Target, the stress-response A/B barrel domain-containing protein from Actinomycetes: MIVHTLIYRFPETTRAEDLDAFFAAARELVVSTGLMTGFDVKPHLMLPADERARGMTAAYIVQFACDDLEALAKFSELPAVFDFITDWKERLGFEAAYANHEQLDLTPASYCTLPGDDPRTPSRTSRSDGAPGPTSRVESQ

Starting nanobody binder, numbered sequentially along its chain: QVQLVESGGGLVQVGGSLRLSCVVSGSVSVSLRLGWYRQAPGKRREMVADIRTSGRIDYAGSVKGRFTISRDNAKKTSYLQMNNVKPEDTGVYYCRLLYSGAYWGQGTQVTVSS

Here is the predicted structure of the unmutated complex.
Amino acid sequence: MIVHTLIYRFPETTRAEDLDAFFAAARELVVSTGLMTGFDVKPHLMLPADERARGMTAAYIVQFACDDLEALAKFSELPAVFDFITDWKERLGFEAAYANHEQLDLTPASYCTLPGDDPRTPSRTSRSDGAPGPTSRVESQ
Amino acid sequence: QVQLVESGGGLVQVGGSLRLSCVVSGSVSVSLRLGWYRQAPGKRREMVADIRTSGRIDYAGSVKGRFTISRDNAKKTSYLQMNNVKPEDTGVYYCRLLYSGAYWGQGTQVTVSS
Repeated sequence: MIVHTLIYRFPETTRAEDLDAFFAAARELVVSTGLMTGFDVKPHLMLPADERARGMTAAYIVQFACDDLEALAKFSELPAVFDFITDWKERLGFEAAYANHEQLDLTPASYCTLPGDDPRTPSRTSRSDGAPGPTSRVESQ
Repeated sequence: QVQLVESGGGLVQVGGSLRLSCVVSGSVSVSLRLGWYRQAPGKRREMVADIRTSGRIDYAGSVKGRFTISRDNAKKTSYLQMNNVKPEDTGVYYCRLLYSGAYWGQGTQVTVSS
């Protein structure tokens, strides 16, 4: 399963109703293609440490998933996707970063804690070899 | 399958009004970029009005102030309200939706008579 993750920052002047409209329209676009298997958006969870991040925090995270890179490439090449991003970016002035990645595994490591247990040695990362497939995403979108 | 069906064309007198409709069907949103185009005999098809996913609207200079594009997401329908029509408004009017490419309706004839 391939995941497309975006993180967004919006100008401080952005109205809440405009954000709601943007993410509702994004969900509708993604779902209507039939190429994606999910779509979700969550706000950034504020911490006191954010003051030390010096503007490195995002305001929202979006994820949507598909079966393989071929489906994601097809989605990314839809004229409607390019038009959507260009139009909304012009209106809202947001900045975004994205990554295309395999589904993450966040399950805790298990250990054998006694003699005779089968110790589970912490392995290298479960990531693939680090050579991502071709990504067609334009950075500014 | 994506389909667009225009309606509301016909004969209208100079200075009169006419309302065109475009019903969008299939597994796509009418909130995608949608435009109205027209083609007079012997001329190229030209943009008349366009509405973007954000709600931004653009008009051809020749119709600005006289025509109004709108949409109703619940009915999956776009409208083109044509007011104060002129002889030069005569032509076939097409609805266009941008998705995996351009999708066009069959067109509806508008004829402006004196």

Every structure and effect reported here is computed by a predictive model rather than measured.

## Trial 1

Change: S27Y, L32F, R52T and G55E. Predicted hold on the target: far looser, so the starting design remains the baseline. The variant cannot be placed reliably on the target. R52T removes a salt bridge to target Asp83 and packing against Asp87, a plausible cost, but the larger side chains at the other three positions may also interfere.

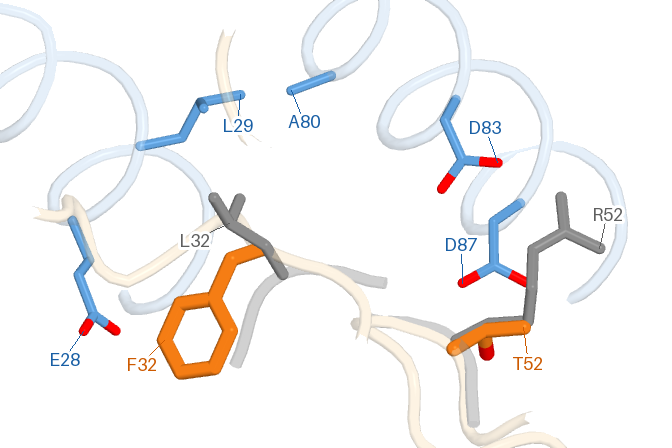
R52T and L32F overlaid on the baseline pose, with old side chains gray, new ones orange and target residues, including Leu29, Asp83 and Asp87, blue. The close-ups each come from a single predicted structure, whose polar contacts are dashed; the text goes by what most predictions agree on, which may be fewer bonds.

## Trial 2

Our model estimates that S27N, R33S, T53S and S54N together greatly diminish binding. No dependable pose emerges. Serine cannot reproduce the salt bridge from binder Arg33 to target Asp83, and asparagine may disturb the hydrogen bonds from binder Ser54 to target Asp87 and Arg91. The individual effects cannot be separated.

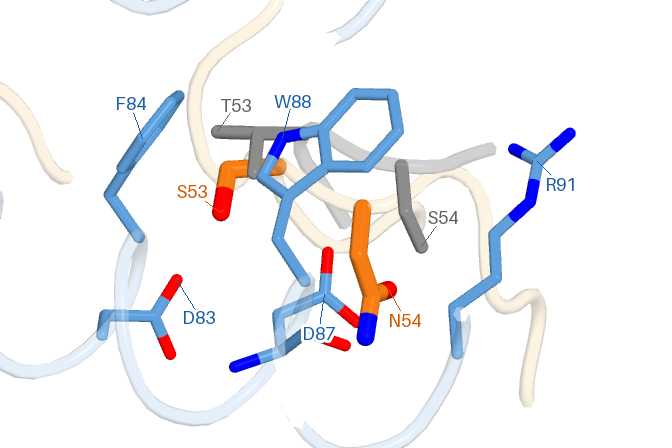
T53S and S54N overlaid on the baseline pose, beside target Phe84, Asp87, Trp88 and Arg91.

## Trial 3

V28Q and S100D are evaluated together for their effect on binding, and the prediction is favorable. Both enter the baseline. Before and after, binder residue 28 only grazes target Ser32, as residue 100 does target Leu78 and Pro79, so the local contacts do not explain the gain. Elsewhere, binder Arg52 adds a salt bridge to target Asp87, while binder Thr53 loses its hydrogen bonds to target Asp87 and Trp88.

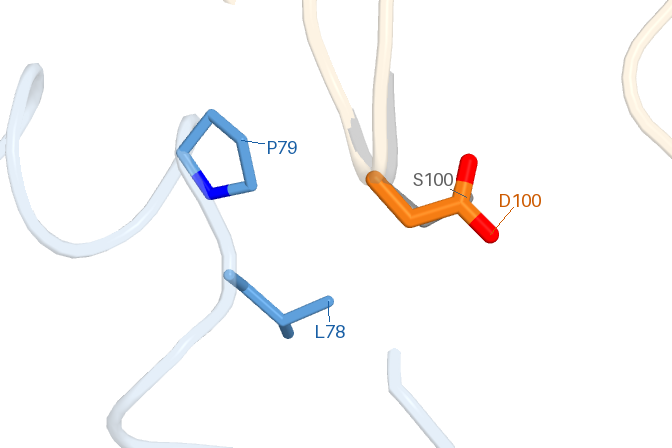
S100D beside target Leu78 and Pro79.

## Trial 4

After Y99L, predicted binding deteriorates, and the baseline is kept. In the binder's CDR3, Tyr99 rests against target Leu78 and makes a backbone-to-backbone hydrogen bond with Ala80. Leucine keeps the bond but loses the packing. New contacts elsewhere, including binder Leu32 against target Leu29 and binder Leu98 against target Ala80, apparently do not compensate.

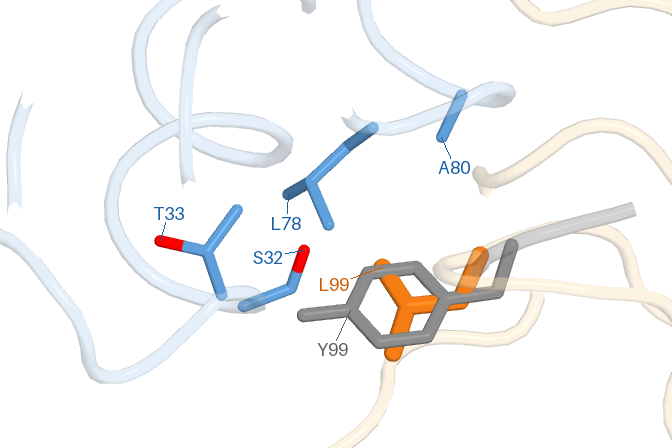
Y99L beside target Ser32, Thr33, Leu78 and Ala80.

## Trial 5

Change: S31L, R52S, S54A and Y99T. Predicted hold on the target: much looser, with no reliable binding mode. Target Asp87 is deprived of both the charge of binder Arg52 and the hydroxyl of binder Ser54, while the ring that lay against target Leu78 also disappears. Any of these losses could contribute.

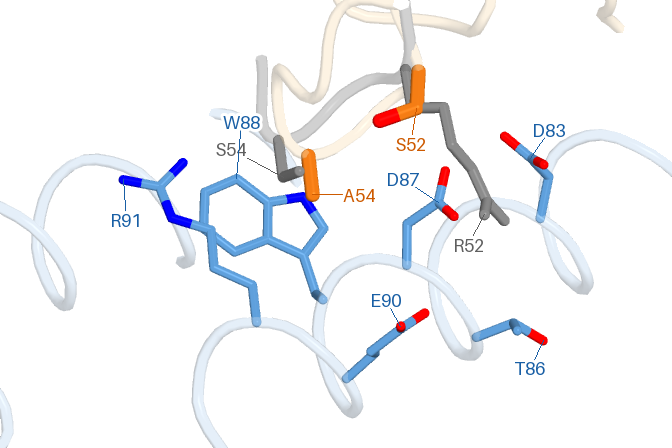
S54A and R52S beside target Asp83, Asp87, Trp88 and Arg91.

## Trial 6

Our model estimates that S27G leaves binding essentially unchanged, and it is not adopted. Serine and glycine alike only brush target Ser32, suggesting that this CDR1 side chain contributes little. Binder Leu98 gains packing against target Ala80 without evident benefit.

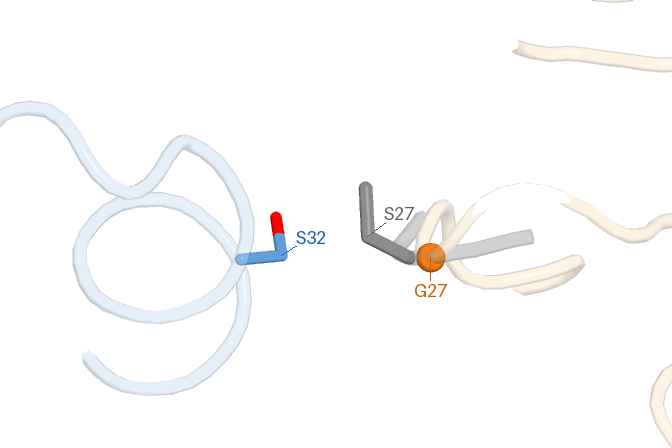
S27G beside target Ser32.

## Trial 7

L98D and Y99D are evaluated together, and the binding prediction is strongly unfavorable. The model finds no convincing complex. In the baseline, binder Leu98 lies against target Pro79 and Asp83, and binder Tyr99 against target Leu78. Aspartates probably suit this patch poorly, since they bring charge to nonpolar side chains and may be repelled by target Asp83.

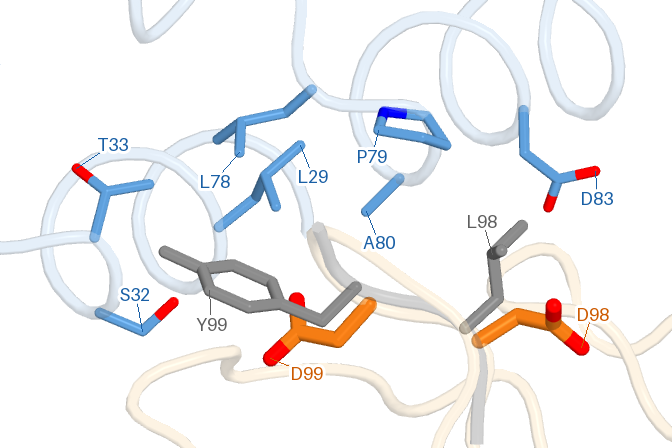
L98D and Y99D overlaid on the baseline pose, beside target Leu78, Pro79, Ala80 and Asp83.

## Trial 8

After T53S, predicted binding improves, and the mutation joins the baseline. Like threonine, binder Ser53 sits against target Phe84, but it adds a backbone hydrogen bond to target Asp87 and a hydrogen bond to Trp88. Removing the methyl group may let CDR2 settle more comfortably against this helix while keeping a hydroxyl. Binder Leu98 also gains packing against target Ala80, and binder Arg52 gives up its salt bridge to target Asp87.

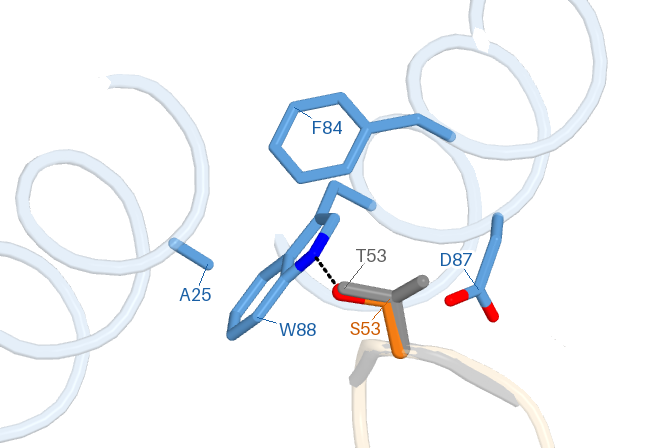
T53S beside target Ala25, Phe84, Asp87 and Trp88.

## Trial 9

Change: Q28N and S53Y. Predicted hold on the target: far looser, and the pose becomes uncertain. In the current baseline, binder Gln28 hydrogen-bonds to target Ser32, which the shorter asparagine may not reach. Tyrosine is probably too bulky for the space binder Ser53 occupies beside target Phe84 and Trp88, although neither mutation is tested alone.

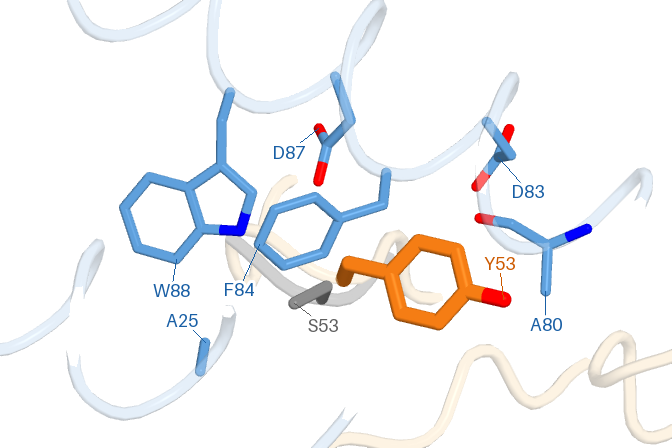
S53Y overlaid on the baseline pose, beside target Phe84, Asp87 and Trp88.

## Trial 10

Our model estimates that S27G, now alongside binder Ser53, makes no appreciable difference to binding. The baseline stands. The faint contact with target Ser32 disappears at no evident cost, again suggesting that this serine is dispensable.

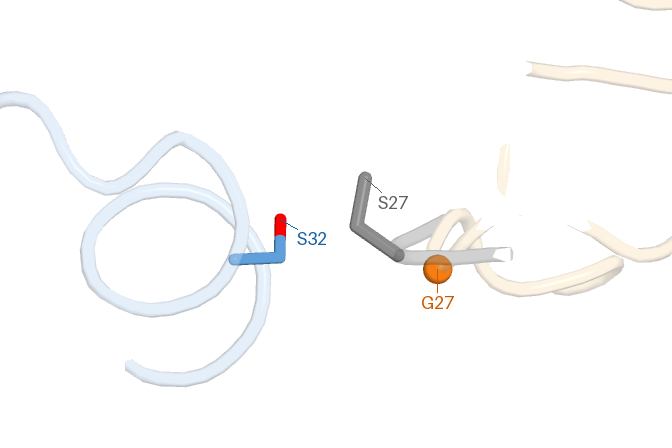
S27G near target Ser32.

## Trial 11

Y99V is evaluated for its effect on binding, and the prediction is strongly unfavorable. Binder Tyr99 now lies against target Thr33 and Leu78 while keeping its backbone bond to Ala80, whereas the valine variant has no well-defined pose. A short, beta-branched side chain may fail to reach those neighbors or may hinder the backbone pairing.

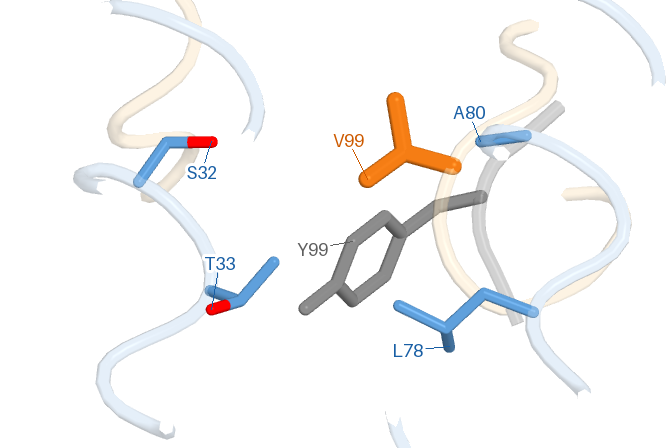
Y99V overlaid on the baseline pose, beside target Thr33, Leu78 and Ala80.

## Trial 12

After R52Y and L98M, predicted binding deteriorates sharply, leaving no trustworthy pose. Tyrosine lacks the charge that pairs binder Arg52 with target Asp83. Methionine is still hydrophobic but may fit target Pro79, Ala80 and Asp83 less snugly than binder Leu98. Either or both could be responsible.

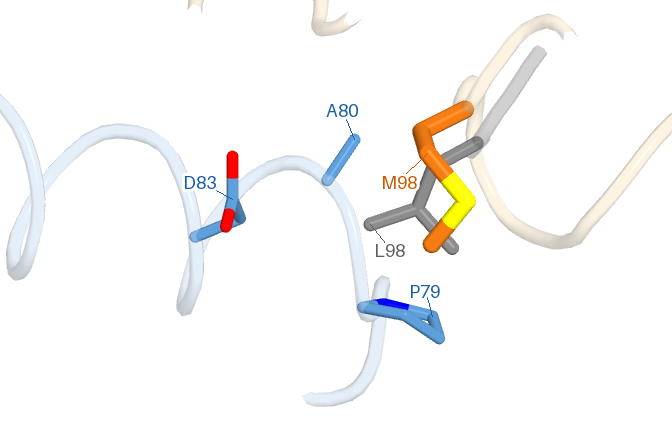
L98M overlaid on the baseline pose, beside target Pro79, Ala80 and Asp83.

## Trial 13

Change: S27G, Q28V, R33H and Y99L. Predicted hold on the target: tighter, and all four enter the baseline.

Binder His33 replaces arginine's salt bridge to target Asp83 with a hydrogen bond and keeps the packing. Binder Val28 trades glutamine's hydrogen bonds to target Ser32 for packing, while Gly27 stays peripheral. Binder Leu99 retains the backbone bond to target Ala80 and lies against Ser32 and Thr33, rather than Thr33 and Leu78. Elsewhere, binder Ser29 gains a backbone hydrogen bond to target Ser32 and binder Leu32 meets target Leu29, although binder Ser54 loses packing against target Arg91.

Together, these shifts suggest a closer fit around target Ser32. No single mutation can be credited, and because Y99L alone is unfavorable in trial 4, its effect may depend on its neighbors.

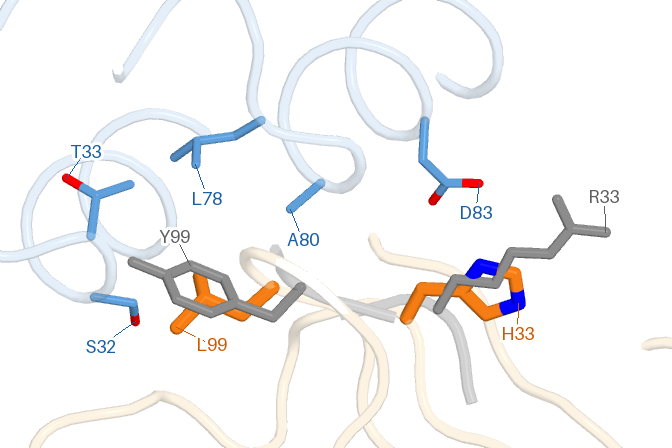
Y99L and R33H beside target Ser32, Thr33, Leu78, Ala80 and Asp83.

## Trial 14

Our model estimates that H33R, S53T, D100S and A102V together diminish binding, so none is kept. Binder Arg33 restores the salt bridge to target Asp83, but Thr53 lacks serine's backbone hydrogen bond to target Asp87, which may explain part of the decline. Binder residue 100 remains marginal, and residue 102 makes no lasting contact in either form.

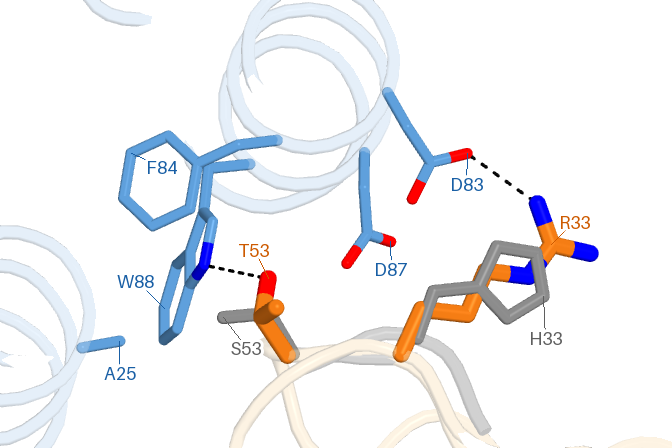
S53T and H33R beside target Asp83, Phe84, Asp87 and Trp88.

## Trial 15

V30I and L34T are evaluated together, and the binding prediction is unfavorable. Neither position consistently touches the target, before or after, so the effect is probably indirect, perhaps through loop support. Binder Ser53 and Ser54 lose their backbone hydrogen bonds to target Asp87, and Ser53 no longer rests against target Phe84. Target Asp87 gains a salt bridge from binder Arg52 and packing from Ser54, apparently too little to compensate.

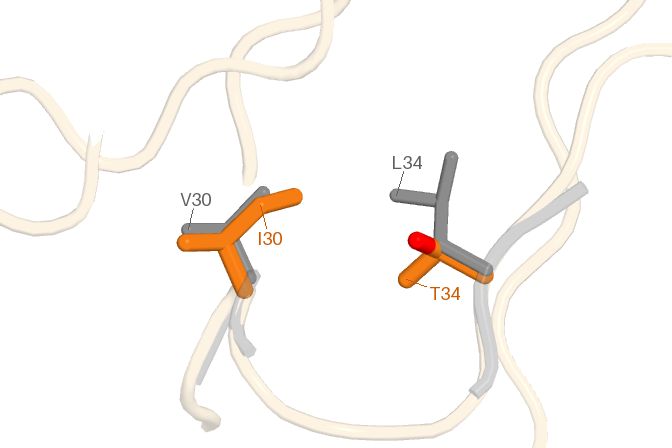
V30I and L34T, with no target residue close enough to be drawn.

## Trial 16

After V28T and H33R, predicted binding deteriorates. The more polar binder Thr28 only skims target Ser32, against which valine packs. Binder Ser29 also loses its backbone bond to that serine, and binder Leu99 its packing against target Thr33. As in trial 14, restoring the salt bridge from binder Arg33 to target Asp83 does not prevent a decline.

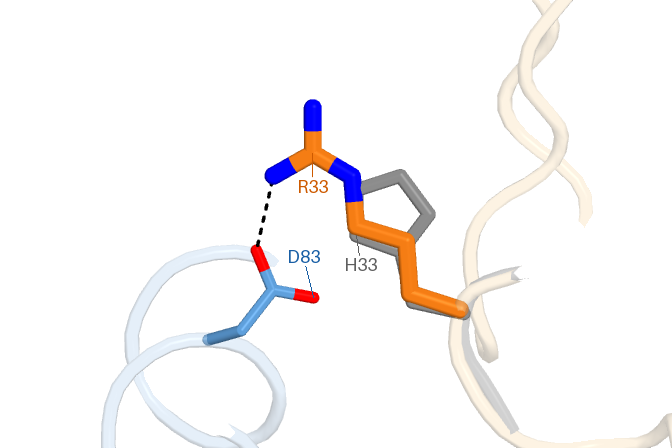
H33R beside target Asp83.

## Trial 17

Change: H33M and R52K. Predicted hold on the target: far looser, with no credible placement of the binder. Both mutations alter partners of target Asp83. Methionine cannot supply histidine's hydrogen bond, and lysine keeps arginine's charge but lacks its flat guanidinium group. Geometry may therefore matter alongside charge, although the two effects are not separated.

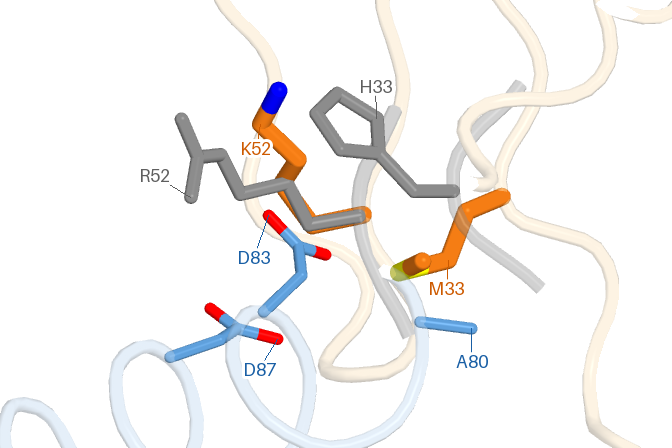
R52K and H33M overlaid on the baseline pose, beside target Ala80, Asp83 and Asp87.

## Final design

The best design comes from trial 13. It carries S27G, R33H, T53S, Y99L and S100D, has a confidently modelled interface, and is predicted to bind far better than the start.

Final sequence: QVQLVESGGGLVQVGGSLRLSCVVSGGVSVSLHLGWYRQAPGKRREMVADIRSSGRIDYAGSVKGRFTISRDNAKKTSYLQMNNVKPEDTGVYYCRLLLDGAYWGQGTQVTVSS

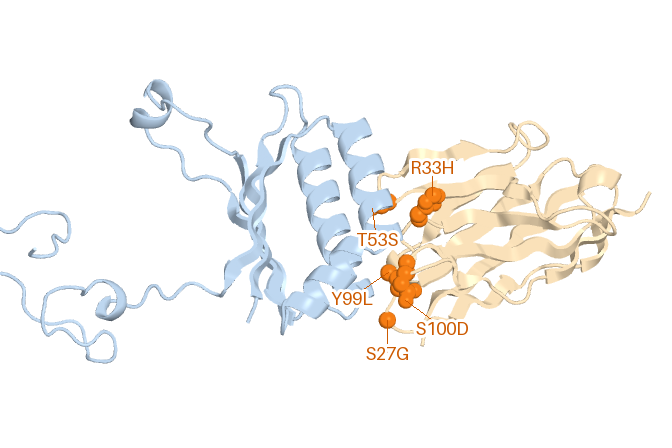
The final complex, with the target pale blue, the binder pale orange and side chains that differ from the start as orange spheres.

## What the target wants

Along the target helix spanning Asp83 to Arg91, the predictions favor polar partners: binder His33 and Arg52 at target Asp83, and small, hydroxyl-bearing Ser53 and Ser54 near target Phe84, Asp87 and Trp88. Binder Arg56 pairs with target Glu90, and binder Ser29 with target Glu28, though neither is varied.

Elsewhere, the predictions favor nonpolar packing: binder Val28 and Leu32 against target Ser32 and Leu29, respectively, and binder Leu98 against target Pro79 and Ala80. Binder position 99 pairs its backbone with target Ala80 and suits tyrosine or leucine, apparently depending on its neighbors.

In the binder, the predictions disfavor valine at 99 and prefer serine to threonine at 53. On the evidence of combined mutations only, they also disfavor replacing Arg52 or Ser54, a bulky residue at 53, acids at 98 and 99, and altering Val30 and Leu34.